Researcher: A lone arginine sits in a loop beside a largely hydrophobic patch on our target, a CheW-like domain-containing protein from Candidatus Cloacimonadota.

The target: MEKMPKRDEEKKENRFLVFILQSKRFGIELTKIREITKPLPFARLPGAHHYVQGLGNLRGEIIPILSLRKRLNIEGEEKNQQLIIIISKDISYGLLVDKIDGIYQVKEKTSKAINSFFSKGVETSFLSGVAEIKGKDTILIDSDKLIEINE

The starting binder, 65 residues with two helices: SEERKEREIREILREMAELFASFFRILELYRRNGGSSEPNFKFAVRMFAEMIRRFSERLERVLSQ

Predicted complex (target, then binder):
Amino acid sequence: MEKMPKRDEEKKENRFLVFILQSKRFGIELTKIREITKPLPFARLPGAHHYVQGLGNLRGEIIPILSLRKRLNIEGEEKNQQLIIIISKDISYGLLVDKIDGIYQVKEKTSKAINSFFSKGVETSFLSGVAEIKGKDTILIDSDKLIEINE
Amino acid sequence: SEERKEREIREILREMAELFASFFRILELYRRNGGSSEPNFKFAVRMFAEMIRRFSERLERVLSQ
Repeated sequence: MEKMPKRDEEKKENRFLVFILQSKRFGIELTKIREITKPLPFARLPGAHHYVQGLGNLRGEIIPILSLRKRLNIEGEEKNQQLIIIISKDISYGLLVDKIDGIYQVKEKTSKAINSFFSKGVETSFLSGVAEIKGKDTILIDSDKLIEINE
Repeated sequence: SEERKEREIREILREMAELFASFFRILELYRRNGGSSEPNFKFAVRMFAEMIRRFSERLERVLSQ
């Protein structure tokens, strides 16, 4: 007796890594996450976009390191306590965030507008929606758009 | 003023020199690791090319003030 759509179990592919930046919750599809580590030293790249911290060395692999706060263009202090290594197609890159919350299943996105979570002037082009996870609003990131540096 | 323009040009050139130095270290890292992760290396080279373009634009803007 099974069936169906309304009673089927959620597949694991709908899991998201949830993390915190400045008290807001963000999520990235778990299938895009390679690993989570402490921040890496990086070589500065003068002239790069302000959200590009530099190029880090992950066990011999060169990876760009981005600040999520700066990519959003929001003010304030960032703790940058964790580095999420993300795969976009065949490129790996690092995203500096404040802390990891956990891995959760997302059943569906809400209809809430992304702008309602941010002041004007915040860069939201790489945000793909909002989902409620564990009773809290979580802003979802399109990790392929996040790394687009060529504008 | 002329003094401000000269300081801006010097700063841009100093940043470019730092960029080149950083990128030579990146090239050495790639070589020492046998060319691993070619897609990431190509991405880094594209970043370098874009930053050179941006430096060129910055110099032009200073001269046009």

Modeller: Every structure and binding outcome here is computed, not measured. Replacements are always in the binder, and the residues they touch are the target's.

Researcher: Loop residue S37 hydrogen-bonds to the target's E61. On helix 2, N40 bonds to the I62 and S92 backbones, and M51 lies against L45, G47 and A48. S37->R, N40->L and M51->L: good idea or bad?

Modeller: Bad; predicted binding drops sharply, and no reliable pose emerges. Leucine cannot make N40's side-chain hydrogen bonds, a possible cause.

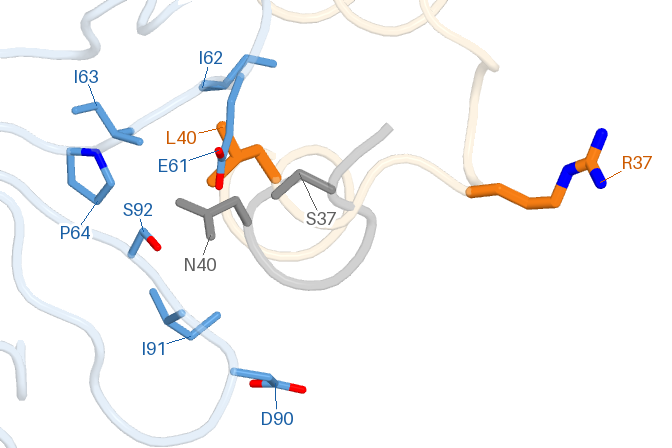
N40->L and S37->R overlaid on the earlier pose near E61, I62 and S92, with old side chains gray, new ones orange and target residues blue. Throughout, dashed lines are the polar contacts of just the one model drawn; the description keeps to bonds found in a majority of the models.

Researcher: S22, on helix 1, hydrogen-bonds to the target's R44 backbone. What happens with S22->T?

Modeller: Predicted binding increases, making this the best design so far. Threonine keeps the bond, and its extra methyl may steady the hydroxyl's orientation.

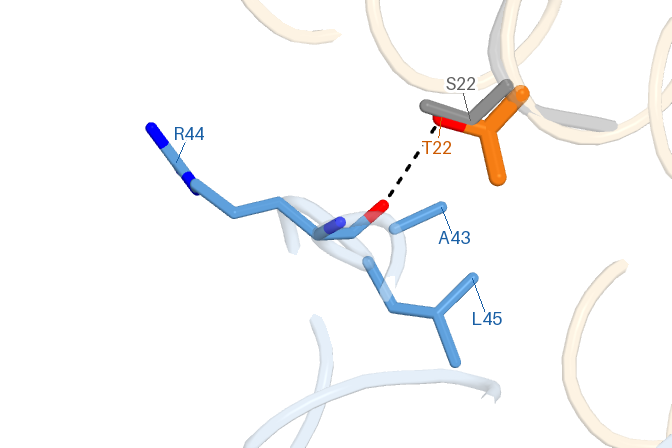
S22->T beside A43, R44 and L45.

Researcher: R25 grazes the target's A43, R46 has no lasting partner, and F55 rests on P46 and G47. Would R25->F, R46->A and F55->I bind weaker or stronger?

Modeller: Probably neither; the prediction is roughly equal, so they are dropped. F25 meets A43, L55 and N57, while A46 and I55 touch nothing steadily. Gain and loss may cancel.

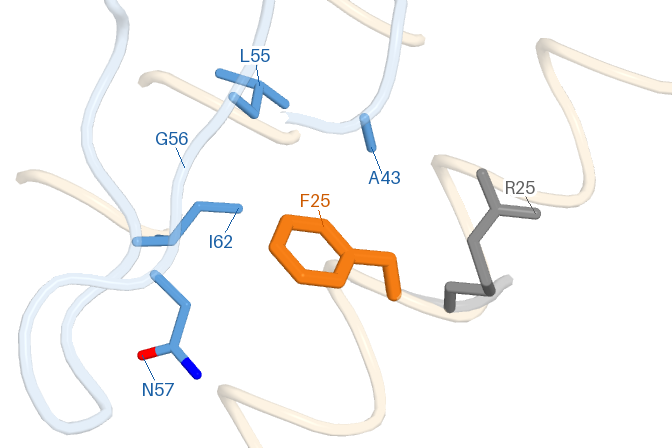
R25->F near A43, L55 and N57.

Researcher: On helix 2, M47 touches the target's L45, R54 hydrogen-bonds to H49, and F55 covers P46 and G47. Which binds tighter, a mutant with M47->L, R54->Q and F55->L or the best design so far?

Modeller: The existing design, by prediction. L47 still reaches L45, but Q54 and L55 only skim the target's loop. Losing the bond to H49 may contribute.

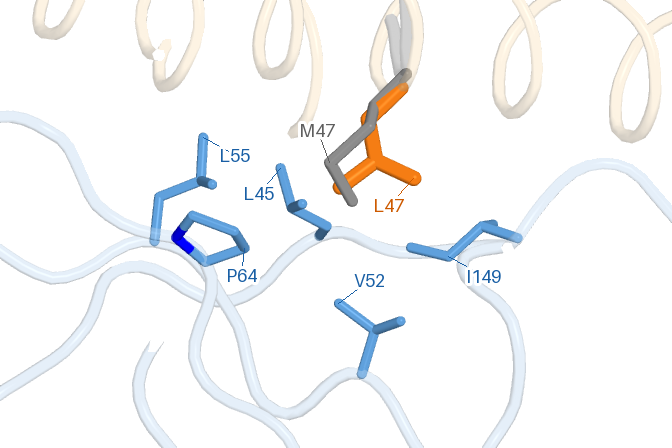
M47->L near L45, V52 and P64.

Researcher: E18 forms a salt bridge with the target's R44, S37 bonds to E61, and N40 to I62 and S92. True or false: E18->L, S37->L and N40->Y strengthen binding.

Modeller: False; modelled binding is far weaker, with no trustworthy pose. Removing these polar anchors together probably leaves little to position the binder.

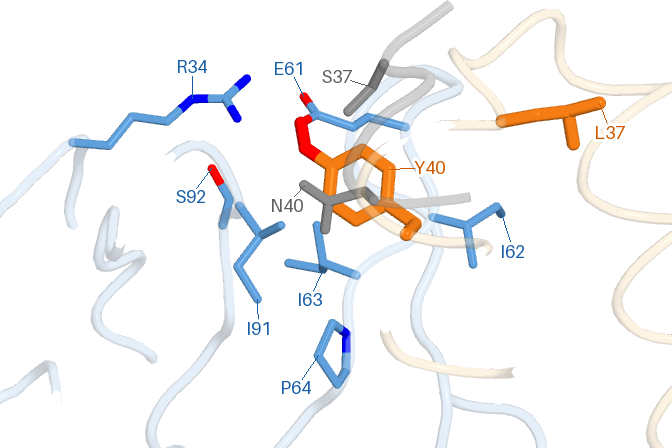
N40->Y and S37->L near E61, I62 and S92.

Researcher: On helix 2, P39 touches the target's D90, E50 has no steady partner, and M51 meets L45, G47 and A48. Are P39->A, E50->I and M51->A a good idea?

Modeller: Yes, predicted affinity rises, and all three carry forward. A39 keeps D90, I50 reaches H49 and E151, and A51 sits on G47. Added packing and a smaller residue against the loop could both help.

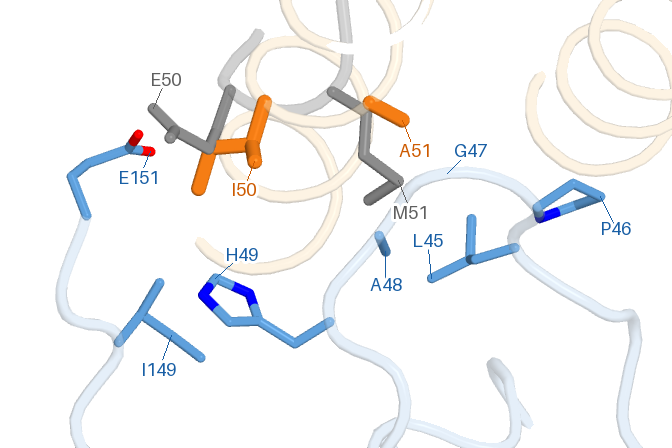
M51->A and E50->I near G47, H49 and E151.

Researcher: Along helix 1, L19 contacts the target's L45 and P46, I26 contacts L55 and I62, and N33 contacts G60. What follows from L19->S, I26->V and N33->H?

Modeller: Computed binding stays put, and none is kept. V26 and H33 retain their partners, while S19 hydrogen-bonds to the P46 backbone, perhaps offsetting lost packing.

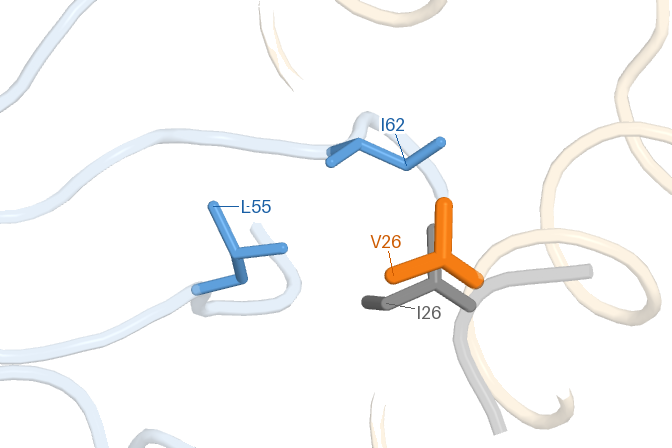
I26->V against L55 and I62.

Researcher: A51 sits on the target's G47. Would A51->F bind weaker or stronger?

Modeller: Weaker, the prediction says. The ring adds L45, A48 and I149, but the binder's E18 and T22 lose packing against R44. Bulk here probably nudges helix 1 out of place.

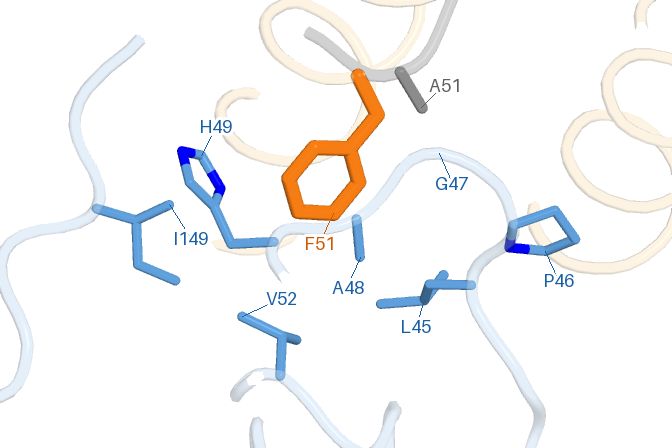
A51->F among L45, G47, A48 and I149.

Researcher: I26 rests on the target's L55 and I62, A39 on D90, and R54 bonds to H49. Compare I26->L, A39->S and R54->W with the best design so far.

Modeller: The existing design is predicted to bind far more tightly. L26 keeps its partners and S39 gains a bond to D90, but W54 leaves H49 for G47. That again suggests R54 matters, without isolating it.

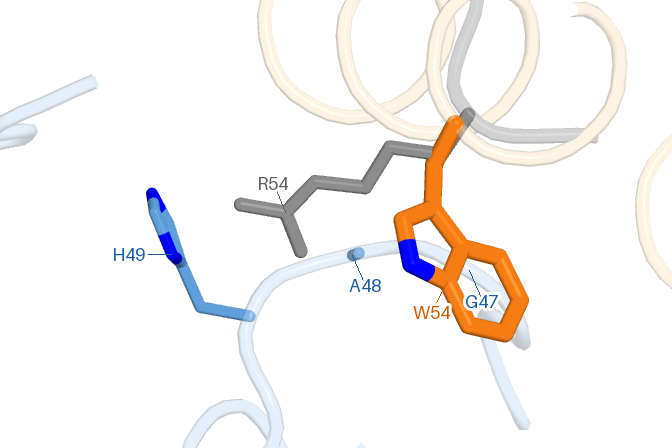
R54->W near G47, A48 and H49.

Researcher: N33 touches the target's G60, F41 touches I62, and R46 brushes I149. True or false: N33->Y, F41->H and R46->E strengthen binding.

Modeller: False; predicted binding weakens. E46 settles against I149, but Y33 hardly reaches G60 and H41 loses I62. Reduced cover over that hydrophobic strand may be responsible.

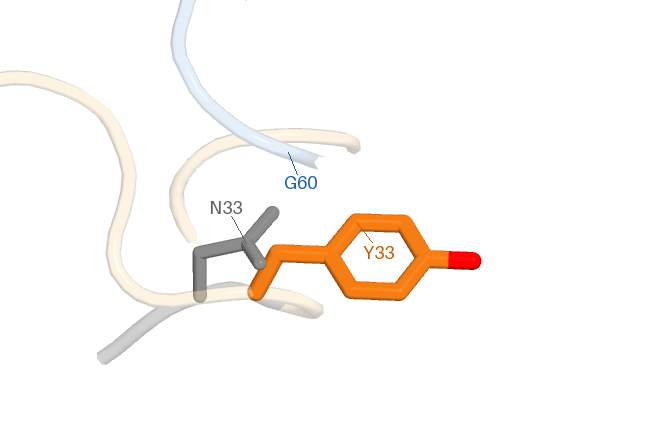
N33->Y beside G60.

Researcher: E18 pairs with the target's R44, and F43 nestles among P64, I91, I147 and I149. E18->Y with F43->W: good idea or bad?

Modeller: Neither; modelled binding holds steady, so the design stays unchanged. W43 adds V52 and a bond to the I147 backbone. Y18 lies on R44 and P46, and the binder's E15 takes over the salt bridge, but T22 loses its hydrogen bond. These shifts plausibly balance.

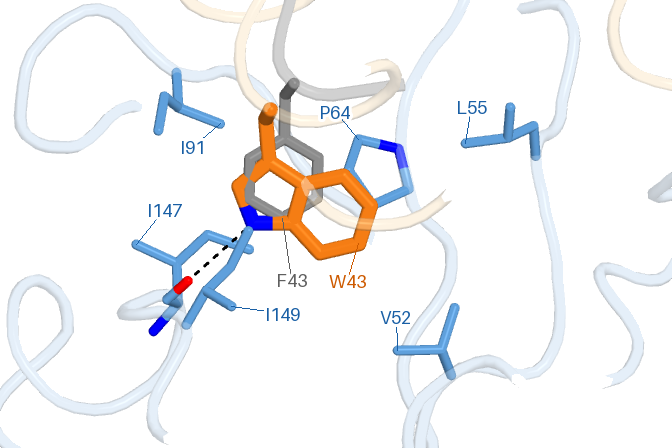
F43->W among V52, P64, I91, I147 and I149.

Researcher: L19 touches the target's L45 and P46, and R53 forms a salt bridge with E151. What happens with L19->Y and R53->K?

Modeller: Predicted binding falls steeply. Y19 keeps those neighbours, but K53 loses E151 and the binder's E18 lets go of R44 and P46. The larger ring may wedge helix 1 away.

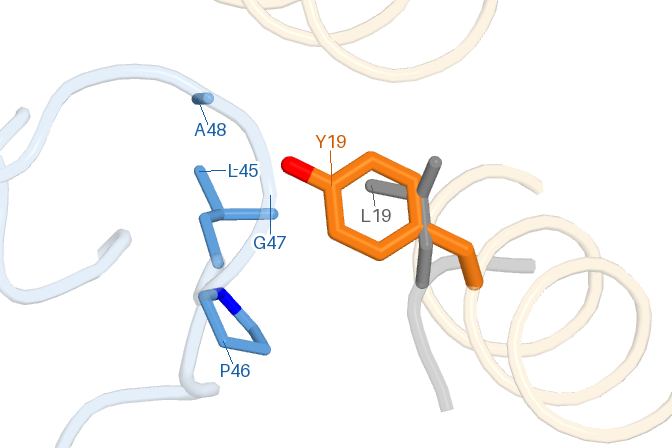
L19->Y beside L45 and P46.

Researcher: T22 bonds to the target's R44 backbone, L29 lies on N57, G60 and I62, and N40 bonds to I62 and S92. Weaker or stronger with T22->I, L29->H and N40->T?

Modeller: Much weaker, by prediction. H29 gains a backbone bond to G60, but I22 has no hydroxyl for R44, and T40 holds S92 while losing I62. The missing bonds are likely culprits.

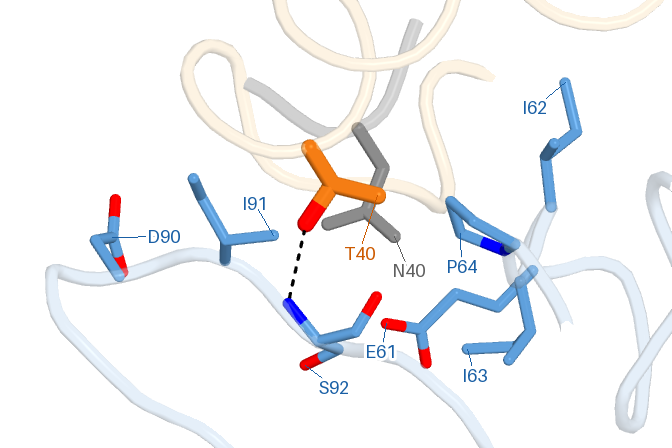
N40->T near I62, P64 and S92.

Researcher: I26 contacts the target's L55 and I62, and F43 contacts P64, I91, I147 and I149. Which binds tighter, I26->M with F43->Y or the best design so far?

Modeller: They look equivalent in the prediction, so nothing changes. Both keep their partners, and Y43 adds a bond to the I147 backbone. These spots seem tolerant of similar side chains.

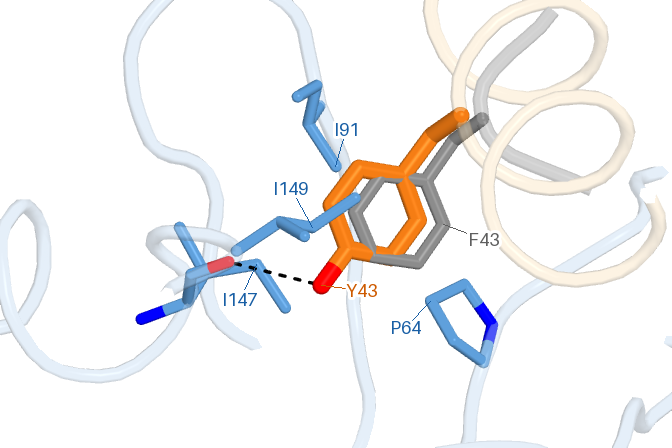
F43->Y among P64, I91, I147 and I149.

Researcher: L19 meets the target's L45 and P46, and F55 meets P46 and G47. True or false: L19->S with F55->L strengthens binding.

Modeller: True, predicted binding improves, and both are kept. S19 bonds to the P46 backbone, L55 retains its partners, and the binder's F48 now reaches L45. Smaller residues may let the loop settle closer. Each appeared earlier in a mutant that brought no gain, so context seems to matter.

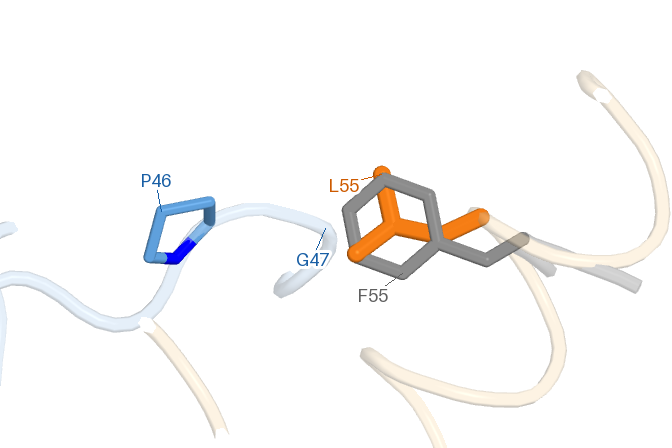
F55->L against P46 and G47.

Researcher: E15 touches the target's P46, I26 touches L55 and I62, and M47 spans L45, V52, L55 and P64. E15->D, I26->V and M47->L: good idea or bad?

Modeller: Neither; computed binding holds, and they are left out. D15 and V26 keep their partners. L47 retains V52 and trades the rest for I149, apparently an even exchange.

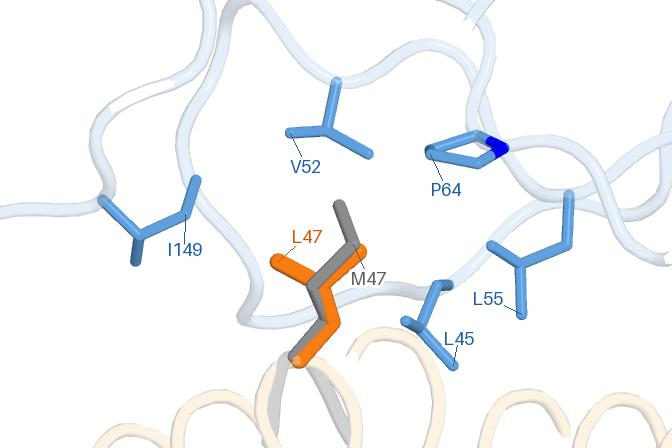
M47->L among L45, V52, P64 and I149.

Researcher: S19 bonds to the target's P46 backbone, R25 grazes A43, and the binder's L55 rests on P46 and G47. What happens with S19->R, R25->I and L55->I?

Modeller: Predicted binding decreases greatly. R19 still bonds to P46, but neither isoleucine makes lasting contact, and E18 loses its salt bridge to R44. As with tyrosine, a large residue at 19 may displace helix 1.

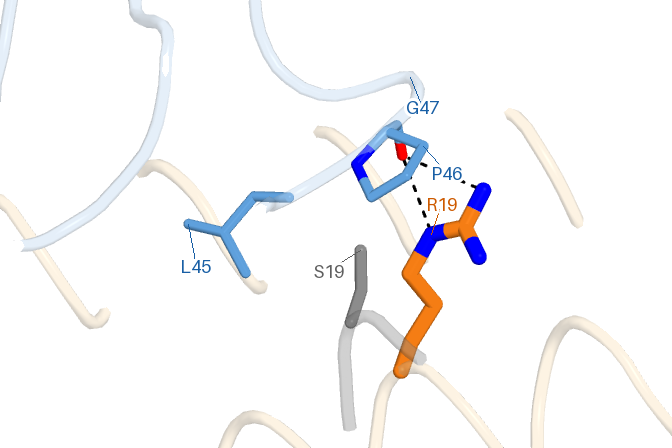
S19->R beside L45, P46 and G47.

Researcher: Which design comes out best, and what does this target want?

Modeller: The best carries L19->S, S22->T, P39->A, E50->I, M51->A and F55->L, and is predicted to bind far better than the start.

Its sequence: SEERKEREIREILREMAESFATFFRILELYRRNGGSSEANFKFAVRMFAIAIRRLSERLERVLSQ

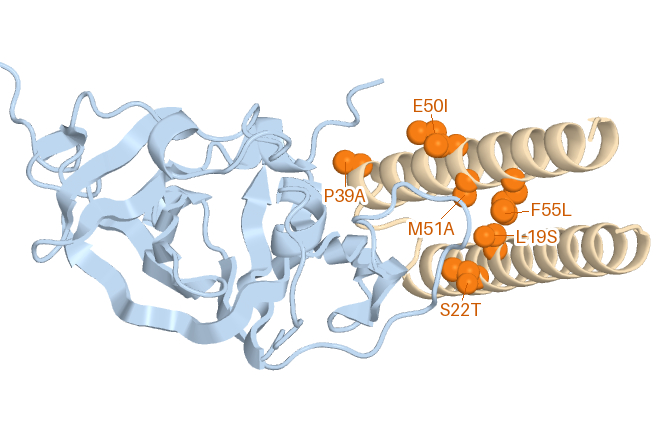
The final complex, target pale blue and binder pale orange, with changed side chains as orange spheres.

The predictions favor compact binder residues along the target's loop from R44 to A48: threonine at 22 and serine at 19 for backbone hydrogen bonds, alanine at 51 and leucine at 55 for packing, and a nearby acid such as E18 to pair with R44.

They also favor hydrophobic cover from the binder's I26, L29, F41, M47 and I50, and an aromatic at 43 facing the target's P64, I91, I147 and I149. Keep S37 for the target's E61, N40 for its I62 and S92 backbones, and R54 beside its H49, though none of those three is tested alone. Avoid large rings at 19 and 51, arginine at 19, and replacements that give up the hydrogen bonds at 22 and 40.